# Sequence variants of a minibinder against PtsN

The starting design is a 92-residue minibinder that lays its second helix across helices and loops of the PTS IIA-like nitrogen-regulatory protein PtsN, from the Terrabacteria group. All structures and binding outcomes described here are computed, and none has been measured.

Target sequence: MDIKEFINENLIKMNLESKDKDSVIKEMIEIMAQNEVIIDKKEVIKKAMEREEKGTTGVGKGVAIPHVKSDAVKKPAVAFGRSKIGIDYGSMDEKLSHLFFLITVPEESHDKHLKLLAQLSRQLIHDDFRNNLLEAKNEDEVMSILEKI

Starting binder sequence: MLERLRKKFKKLAKKLEDARKEFKKVDRDSKKAREKAAKTFKKVLKDMLDLREEVKEALREYGKIFVVELFELNIDIFRAAAELDTMIEQLQ

Computed backbone of the complex, before any changes:
Amino acid sequence: MDIKEFINENLIKMNLESKDKDSVIKEMIEIMAQNEVIIDKKEVIKKAMEREEKGTTGVGKGVAIPHVKSDAVKKPAVAFGRSKIGIDYGSMDEKLSHLFFLITVPEESHDKHLKLLAQLSRQLIHDDFRNNLLEAKNEDEVMSILEKI
Amino acid sequence: MLERLRKKFKKLAKKLEDARKEFKKVDRDSKKAREKAAKTFKKVLKDMLDLREEVKEALREYGKIFVVELFELNIDIFRAAAELDTMIEQLQ
């Protein structure tokens, strides 16, 4: 499975405007909605918040990987967002989160979100991968970094 | 400390493998079979989430010493919990 099949330049936001956890989840879902990934934005936000209550998706080292499965999602997609200043996301290591990957999949997609999670998680362990994303100048550089997965 | 956490995860990872096997063979046409399997998976999920809390506490106390090892363990638990939650949802 190739992550570049699920993300493009329009699903990348280099400078997140949000200042808190709920706002960044909503902002990233809005990116999906603006790119015809989502039928019902309010429903996807509700599902994402319910998922987050089961345990933080702020995995640490500046990374969060919110993910949601919903009938209101038309197709599997990944969005990337960056906050240079960082957001208090309630991460496992209690540090700010700067790199955000939202995974949204339709309810009937079975295990596709798990495969995307595994692929991203494996790369996000590496300092150089995270640093390259932090230092990327534009969406094209982010796409180039993600193509190396 | 780290050895104890890794041993706990190894035990739960074996239970996850057993859950995968059960998930593949559960009678989807039987509501009772689905509910029984889901109940088993929910117990493993609870144990994984409990372990994740132990890792969170360890990161607070020993994060400077074992930052790489604890982060990798946290990621493994995160992925395991997501898989269990997905199997439970698919049986509902």
């Amino acid at each position: 499975m190739d992550i570049k099949e699920f993300i493009n330049e329009n699903l990348i936001k280099m400078n997140l405007e949000s200042k808190d956890k709920d706002s960044v989840i909503k902002e990233m879902i809005e990116i999906m909605a603006q790119n015809e990934v989502i039928i019902d934005k309010k429903e996807v936000i509700k599902k994402a918040m319910e998922r987050e209550e089961k345990g933080t998706t702020g995995v640490g080292k500046g990374v969060a990987i919110p993910h949601v499965k919903s009938d209101a999602v038309k197709k599997p997609a990944v969005a990337f967002g960056r906050s240079k200043i960082g957001i208090d996301y309630g991460s496992m290591d209690e540090k700010l989160s700067h790199l955000f990957f939202l995974i949204t999949v339709p309810e009937e997609s079975h295990d596709k979100h798990l495969k995307l999670l595994a692929q991203l998680s494996r790369q996000l362990i590496h300092d150089d991968f995270r640093n390259n994303l932090l230092e990327a100048k534009n969406e094209d550089e982010v796409m180039s970094i993600l193509e190396k997965i | 400390m780290l050895e104890r956490l890794r041993k706990k995860f190894k035990k739960l990872a074996k239970k996850l493998e057993d859950a995968r096997k059960e998930f593949k063979k559960v009678d989807r046409d039987s509501k009772k079979a689905r509910e029984k399997a889901a109940k088993t998976f929910k117990k493993v999920l609870k144990d994984m989430l409990d372990l994740r809390e132990e890792v969170k506490e360890a990161l607070r106390e020993y994060g400077k010493i074992f930052v790489v090892e604890l982060f990798e363990l946290n990621i493994d638990i995160f992925r395991a919990a997501a898989e269990l939650d997905t199997m439970i949802e698919q049986l509902q």

In the middle of the interface, binder Phe71, Ile75 and Phe78 cover a largely nonpolar surface that includes target Val59, Leu117 and Ile125. Toward one end, binder Arg52, Lys56 and Leu59 gather around target Met92. Toward the other, binder Asp85 and Glu89 form salt bridges with target Lys54. Each variant mutates the binder and is compared with the reference, the best design up to that point.

## 1. p.Glu72Ile/p.Glu89Asp

In the model, p.Glu72Ile/p.Glu89Asp probably impairs binding severely. In the reference, binder Glu72 rests against target Ile125, and binder Glu89 pairs with target Lys54. The variant has no reliable placement on the target. The shorter aspartate may reach the lysine less easily, but the two effects cannot be separated.

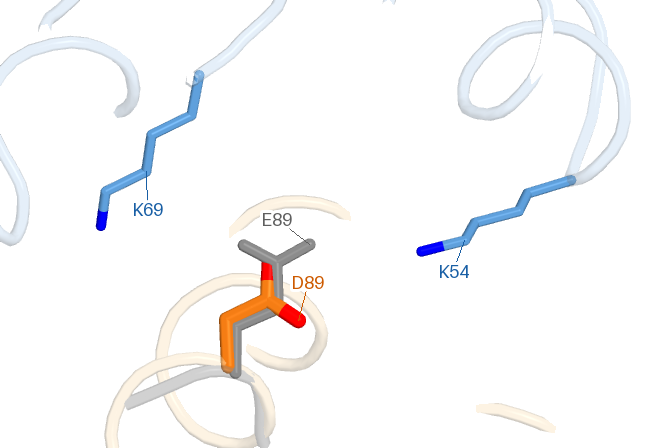
The p.Glu89Asp site, overlaid on the reference pose, with the old side chain gray, the new one orange, and target Lys54 and Lys69 blue. Throughout, dashed lines are the polar contacts of just the one model drawn; only those that persist from model to model count as bonds in the text.

## 2. p.Phe78Asn/p.Asp85Trp

Put simply, p.Phe78Asn/p.Asp85Trp is predicted to make the binder stick much less tightly. Binder Phe78 normally nestles among target Thr57, Val59, Ile65, His67 and Leu117, while binder Asp85 pairs with target Lys54. No dependable complex emerges, and losing either the ring or the charge could be responsible.

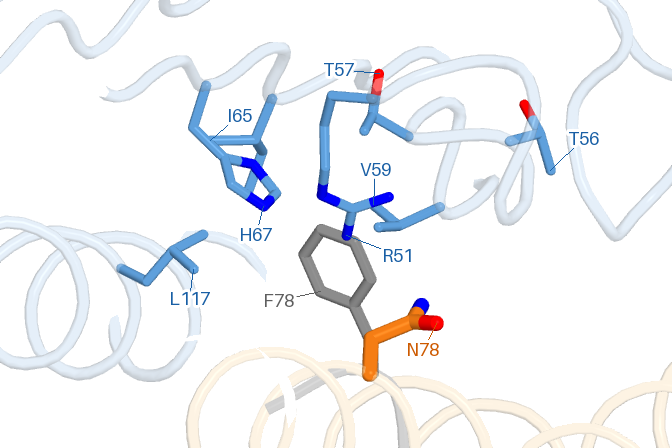
The p.Phe78Asn site, overlaid on the reference pose, near target Thr57, Val59, His67 and Leu117.

## 3. p.Glu72Trp

The mutation p.Glu72Trp appears to impair modelled binding. Binder Glu72 lies against target Ile125, a neighbour that might seem to suit a hydrophobic residue. The variant's pose is uncertain, however, so its contacts cannot explain the decline.

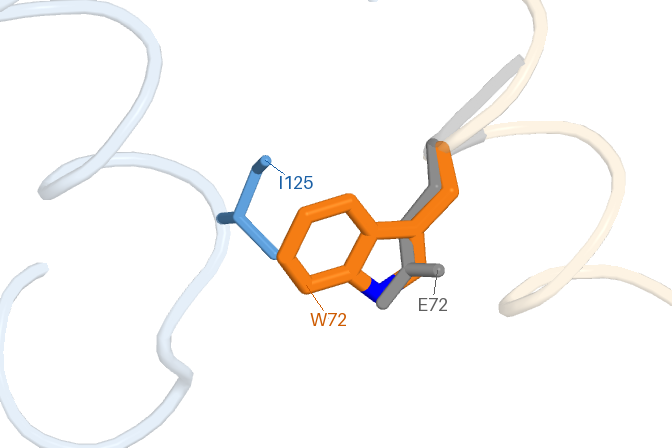
The p.Glu72Trp site beside target Ile125.

## 4. p.Ala82Asn

By prediction, p.Ala82Asn probably weakens binding greatly. Binder Ala82 only grazes target His67, Leu114 and Leu117, and the asparagine variant cannot be positioned with confidence. A larger, polar side chain may carry a cost here that the rest of this interface does not offset.

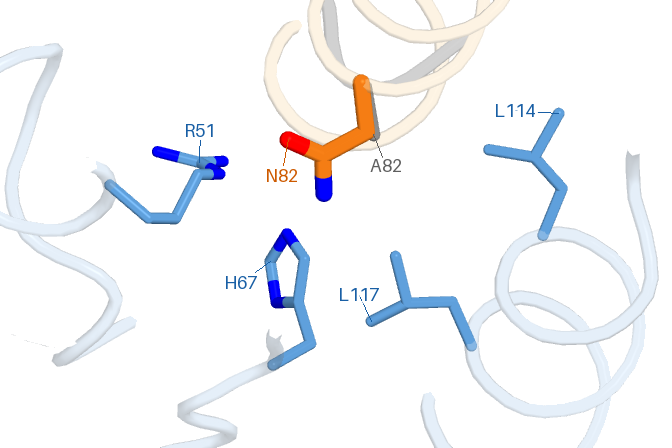
The p.Ala82Asn site, overlaid on the reference pose, with target Arg51, His67, Leu114 and Leu117.

## 5. p.Val67Tyr/p.Ala82Asn

The pair p.Val67Tyr/p.Ala82Asn is expected to make the binder stick more tightly, and this variant becomes the reference. Binder Val67 scarcely reaches target Lys61, whereas tyrosine lies against target Lys61 and Asp93, hydrogen bonding to the lysine's backbone and to the aspartate. Binder Asn82 hydrogen bonds to target Arg51 and His67 and touches Leu117, while binder Phe78 loses contact with target Ile65.

Because p.Ala82Asn alone fares poorly, the tyrosine accounts for the reversal, perhaps by steadying a pose in which the asparagine finds its partners. Tyrosine alone is untested.

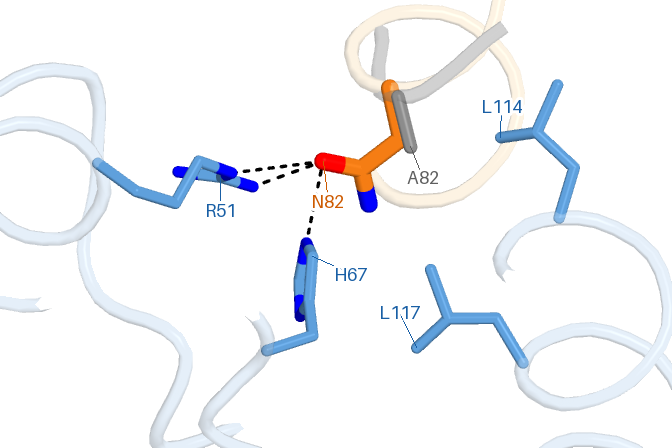
The p.Ala82Asn site among target Arg51, His67, Leu114 and Leu117.

## 6. p.Arg60Lys/p.Asp85Asn

Together, p.Arg60Lys/p.Asp85Asn appear to impair predicted binding sharply. The reference has salt bridges from binder Arg60 to target Glu94 and from binder Asp85 to target Lys54. Lysine keeps its charge with less reach, and asparagine is neutral. Either bridge could suffer, but no trustworthy pose shows which.

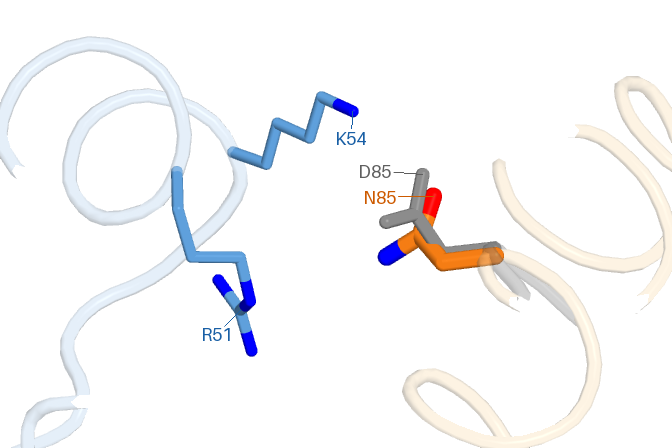
The p.Asp85Asn site, overlaid on the reference pose, with target Arg51 and Lys54.

## 7. p.Asn74Leu/p.Arg79Glu

The combination p.Asn74Leu/p.Arg79Glu probably causes a large loss of binding, as computed. Binder Asn74 hydrogen bonds to the backbone of target Val59 and touches Met92, while binder Arg79 contacts target Ala118 near the like-charged Arg122. Glutamate should relieve that repulsion, but leucine cannot supply the hydrogen bond. The variant's placement is unresolved, as is each mutation's share.

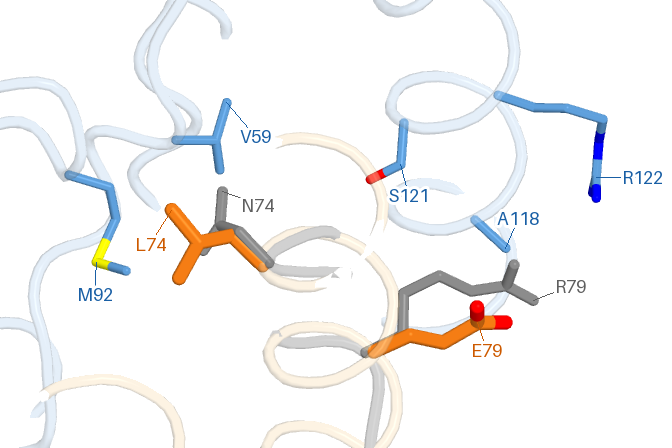
The p.Asn74Leu/p.Arg79Glu sites, overlaid on the reference pose, with target Val59, Met92, Ala118, Ser121 and Arg122.

## 8. p.Ile75Gln

In short, p.Ile75Gln is predicted to loosen the binder's hold considerably. Binder Ile75 sits against target Val59, and no convincing complex is obtained with glutamine. A polar amide plausibly suits this nonpolar patch poorly.

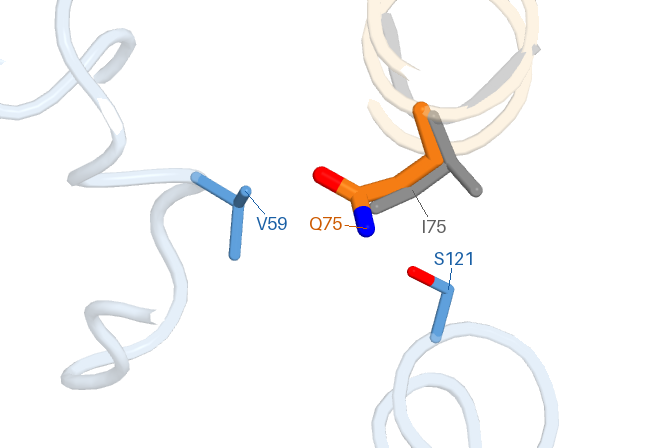
The p.Ile75Gln site, overlaid on the reference pose, with target Val59 and Ser121.

## 9. p.Glu83Ile

The mutation p.Glu83Ile appears to reduce computed binding steeply. Glutamate and isoleucine both lean on target Leu114, so the contacts leave the loss unexplained. A hydrophobic neighbour does not guarantee that a hydrophobic replacement helps.

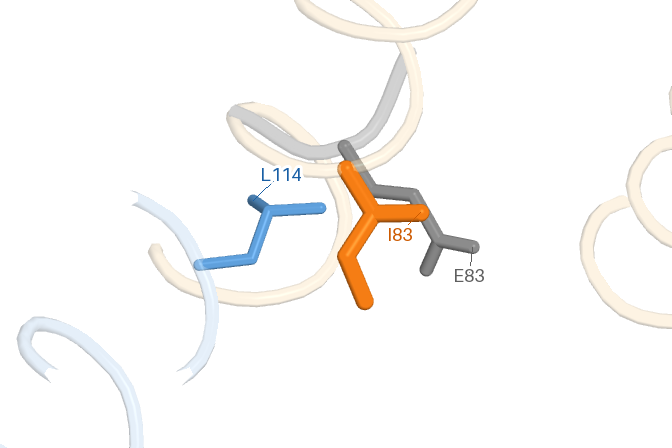
The p.Glu83Ile site beside target Leu114.

## 10. p.Arg79Leu

In the model, p.Arg79Leu probably improves binding greatly, and it is carried forward. Binder Arg79 touches target Ala118 but places a positive charge near target Arg122. Leucine instead fits against target Leu117, Ala118, Ser121 and Arg122, so the gain likely combines relief of repulsion with broader packing. Elsewhere, binder Glu72 and Ile75 regain contact with target Ile125 and Ser121, respectively, and binder Glu89 recovers its salt bridge to target Lys54.

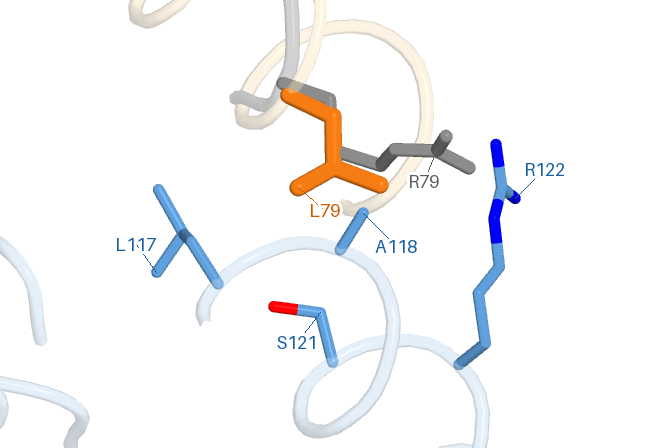
The p.Arg79Leu site with target Leu117, Ala118, Ser121 and Arg122.

## 11. p.Asn74Met

Put simply, p.Asn74Met is expected to make the binder stick less tightly. Methionine keeps the contact with target Met92 but gives up the hydrogen bond to the backbone of target Val59. Binder Arg52 also loses its bond to the backbone of target Thr56, and binder Leu59 shifts from target Met92 to Asp93. The lost bonds may outweigh new packing between binder Arg60 and target Glu94.

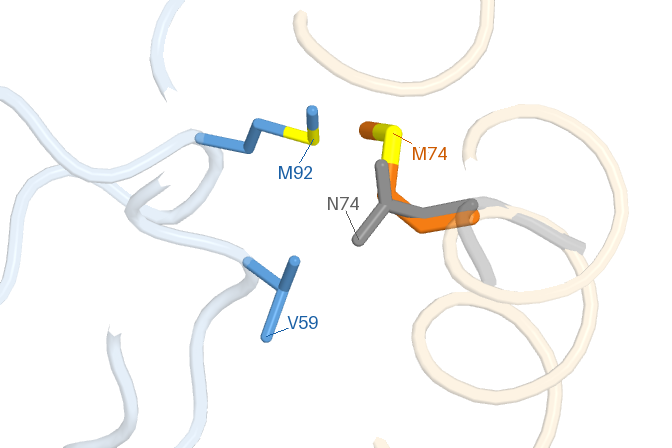
The p.Asn74Met site with target Val59 and Met92.

## 12. p.Tyr67Phe/p.Glu89Lys

The pair p.Tyr67Phe/p.Glu89Lys appears to impair modelled binding severely. Binder Phe67 still lies against target Lys61 and Asp93 but, lacking the hydroxyl, hydrogen bonds to neither. Binder Lys89 replaces salt bridges to target Lys54 and Lys69 with a like charge near Lys54. Both changes look unfavorable, though neither is isolated.

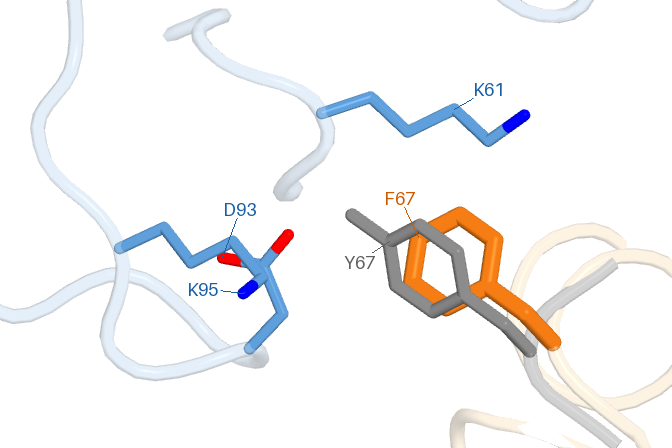
The p.Tyr67Phe site with target Lys61, Asp93 and Lys95.

## 13. p.Phe78Gly

By prediction, p.Phe78Gly probably weakens binding drastically. Glycine removes the ring that contacts target Thr57, Val59, His67 and Leu117, and the binder has no well-defined placement. Lost packing is a likely cause, possibly compounded by glycine's tendency to destabilize helices.

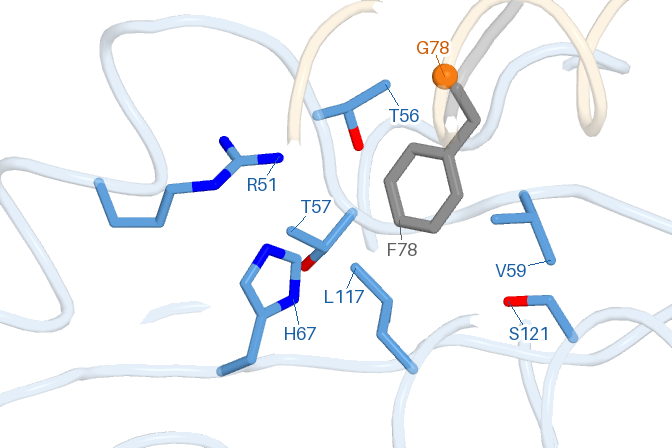
The p.Phe78Gly site, overlaid on the reference pose, near target Thr57, Val59, His67 and Leu117.

## 14. p.Phe71Thr/p.Asn74Leu

With p.Phe71Thr/p.Asn74Leu, the binder is predicted to hold less tightly. Binder Phe71 spans target Val59, Gly60, Lys61 and Ile125, of which threonine retains only Lys61. Binder Leu74 touches target Met92 but loses the backbone bond to Val59. As in variant 11, binder Arg52 loses its bond to target Thr56, and binder Leu59 moves from target Met92 to Asp93. A new contact between binder Tyr67 and target Lys95 apparently does not compensate.

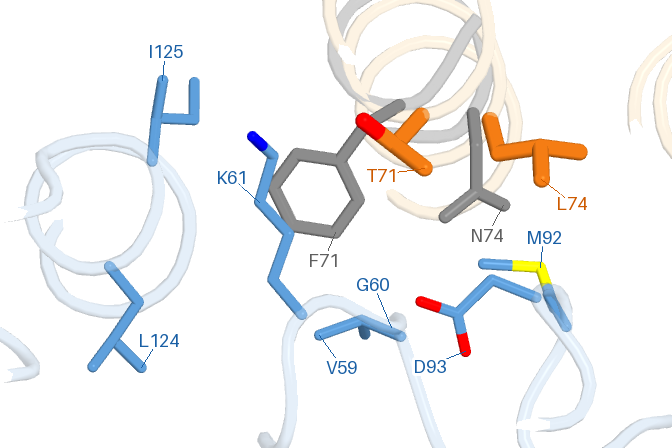
The p.Phe71Thr/p.Asn74Leu sites near target Val59, Gly60, Lys61, Met92 and Ile125.

## 15. p.Arg60His/p.Asn82Leu

The combination p.Arg60His/p.Asn82Leu appears to impair computed binding greatly. Binder His60 touches and hydrogen bonds to target Glu94 in place of a salt bridge. Binder Leu82 contacts target Leu114 and Leu117 but forfeits the hydrogen bonds to Arg51 and His67. Binder Ile75 and Phe78 also part from target Ser121 and Leu117, respectively. Weaker polar pairing at either mutated site could underlie the result.

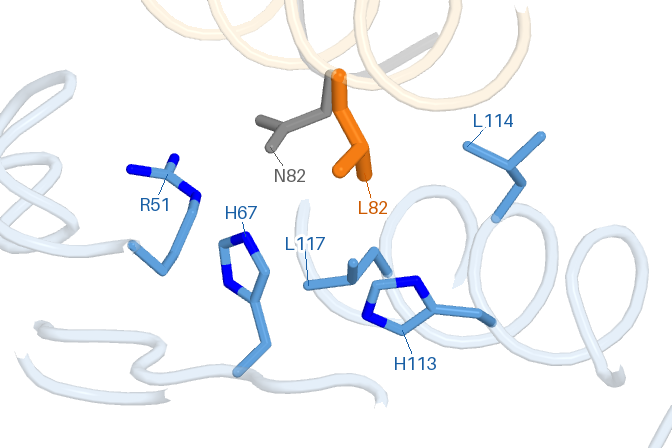
The p.Asn82Leu site with target Arg51, His67, His113, Leu114 and Leu117.

## 16. p.Leu59Phe/p.Val68Gln

In the model, p.Leu59Phe/p.Val68Gln probably improves binding, and both mutations are kept. Binder Phe59 extends leucine's contact with target Met92 to Asp93. Binder Gln68 hydrogen bonds to target Lys61, which valine only brushes. Binder Val55, Arg60 and Tyr67 gain packing against target Met92, Glu94 and Lys95, respectively, although the tyrosine loses its bond to the backbone of target Lys61. Fuller coverage of these loops may explain the gain, which cannot be assigned to either mutation alone.

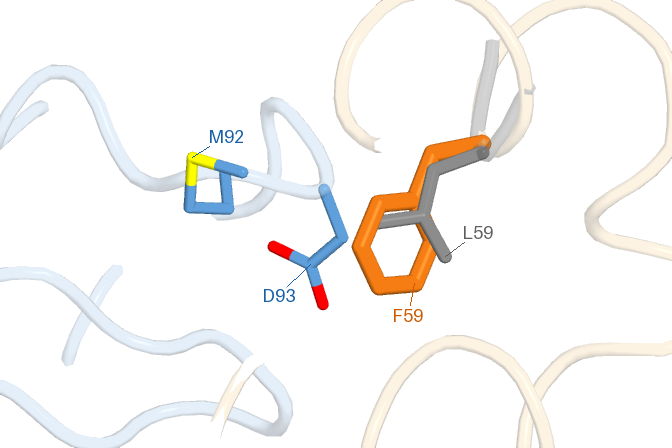
The p.Leu59Phe site with target Met92 and Asp93.

## Final design and target preferences

Variant 16 is the best overall. It carries p.Leu59Phe/p.Val67Tyr/p.Val68Gln/p.Arg79Leu/p.Ala82Asn, has a confidently modelled interface, and is predicted to bind far better than the starting design.

Final binder sequence: MLERLRKKFKKLAKKLEDARKEFKKVDRDSKKAREKAAKTFKKVLKDMLDLREEVKEAFREYGKIFYQELFELNIDIFLAANELDTMIEQLQ

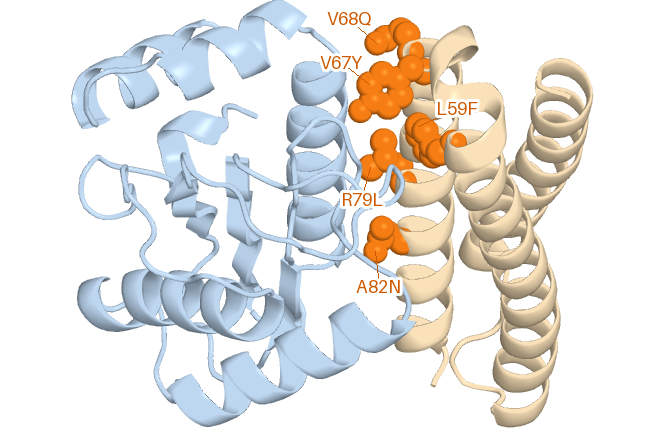
The final complex, with the target pale blue, the binder pale orange, and side chains that differ from the start as orange spheres.

The predictions favor a hydrophobic centre on the binder: aromatic rings at 71 and 78 and aliphatic side chains at 75 and 79, covering target Val59 and the helix from Leu117 to Ile125. Around it they favor specific hydrogen bonds, from binder Asn74 to the backbone of target Val59, from binder Tyr67 to target Asp93 and, with that tyrosine present, from binder Asn82 to target Arg51 and His67. Binder Phe59 and Gln68 are favored as a pair against the target's loops. Complementary charges flank the site, with binder Arg60 facing target Glu94 and binder Asp85 and Glu89 facing target Lys54, although this evidence comes only from double mutations.

On the binder, the predictions argue against positive charge at 79 or 89, small or polar replacements at 71, 75 and 78, and hydrophobic replacements for Glu72, Asn74 or Glu83.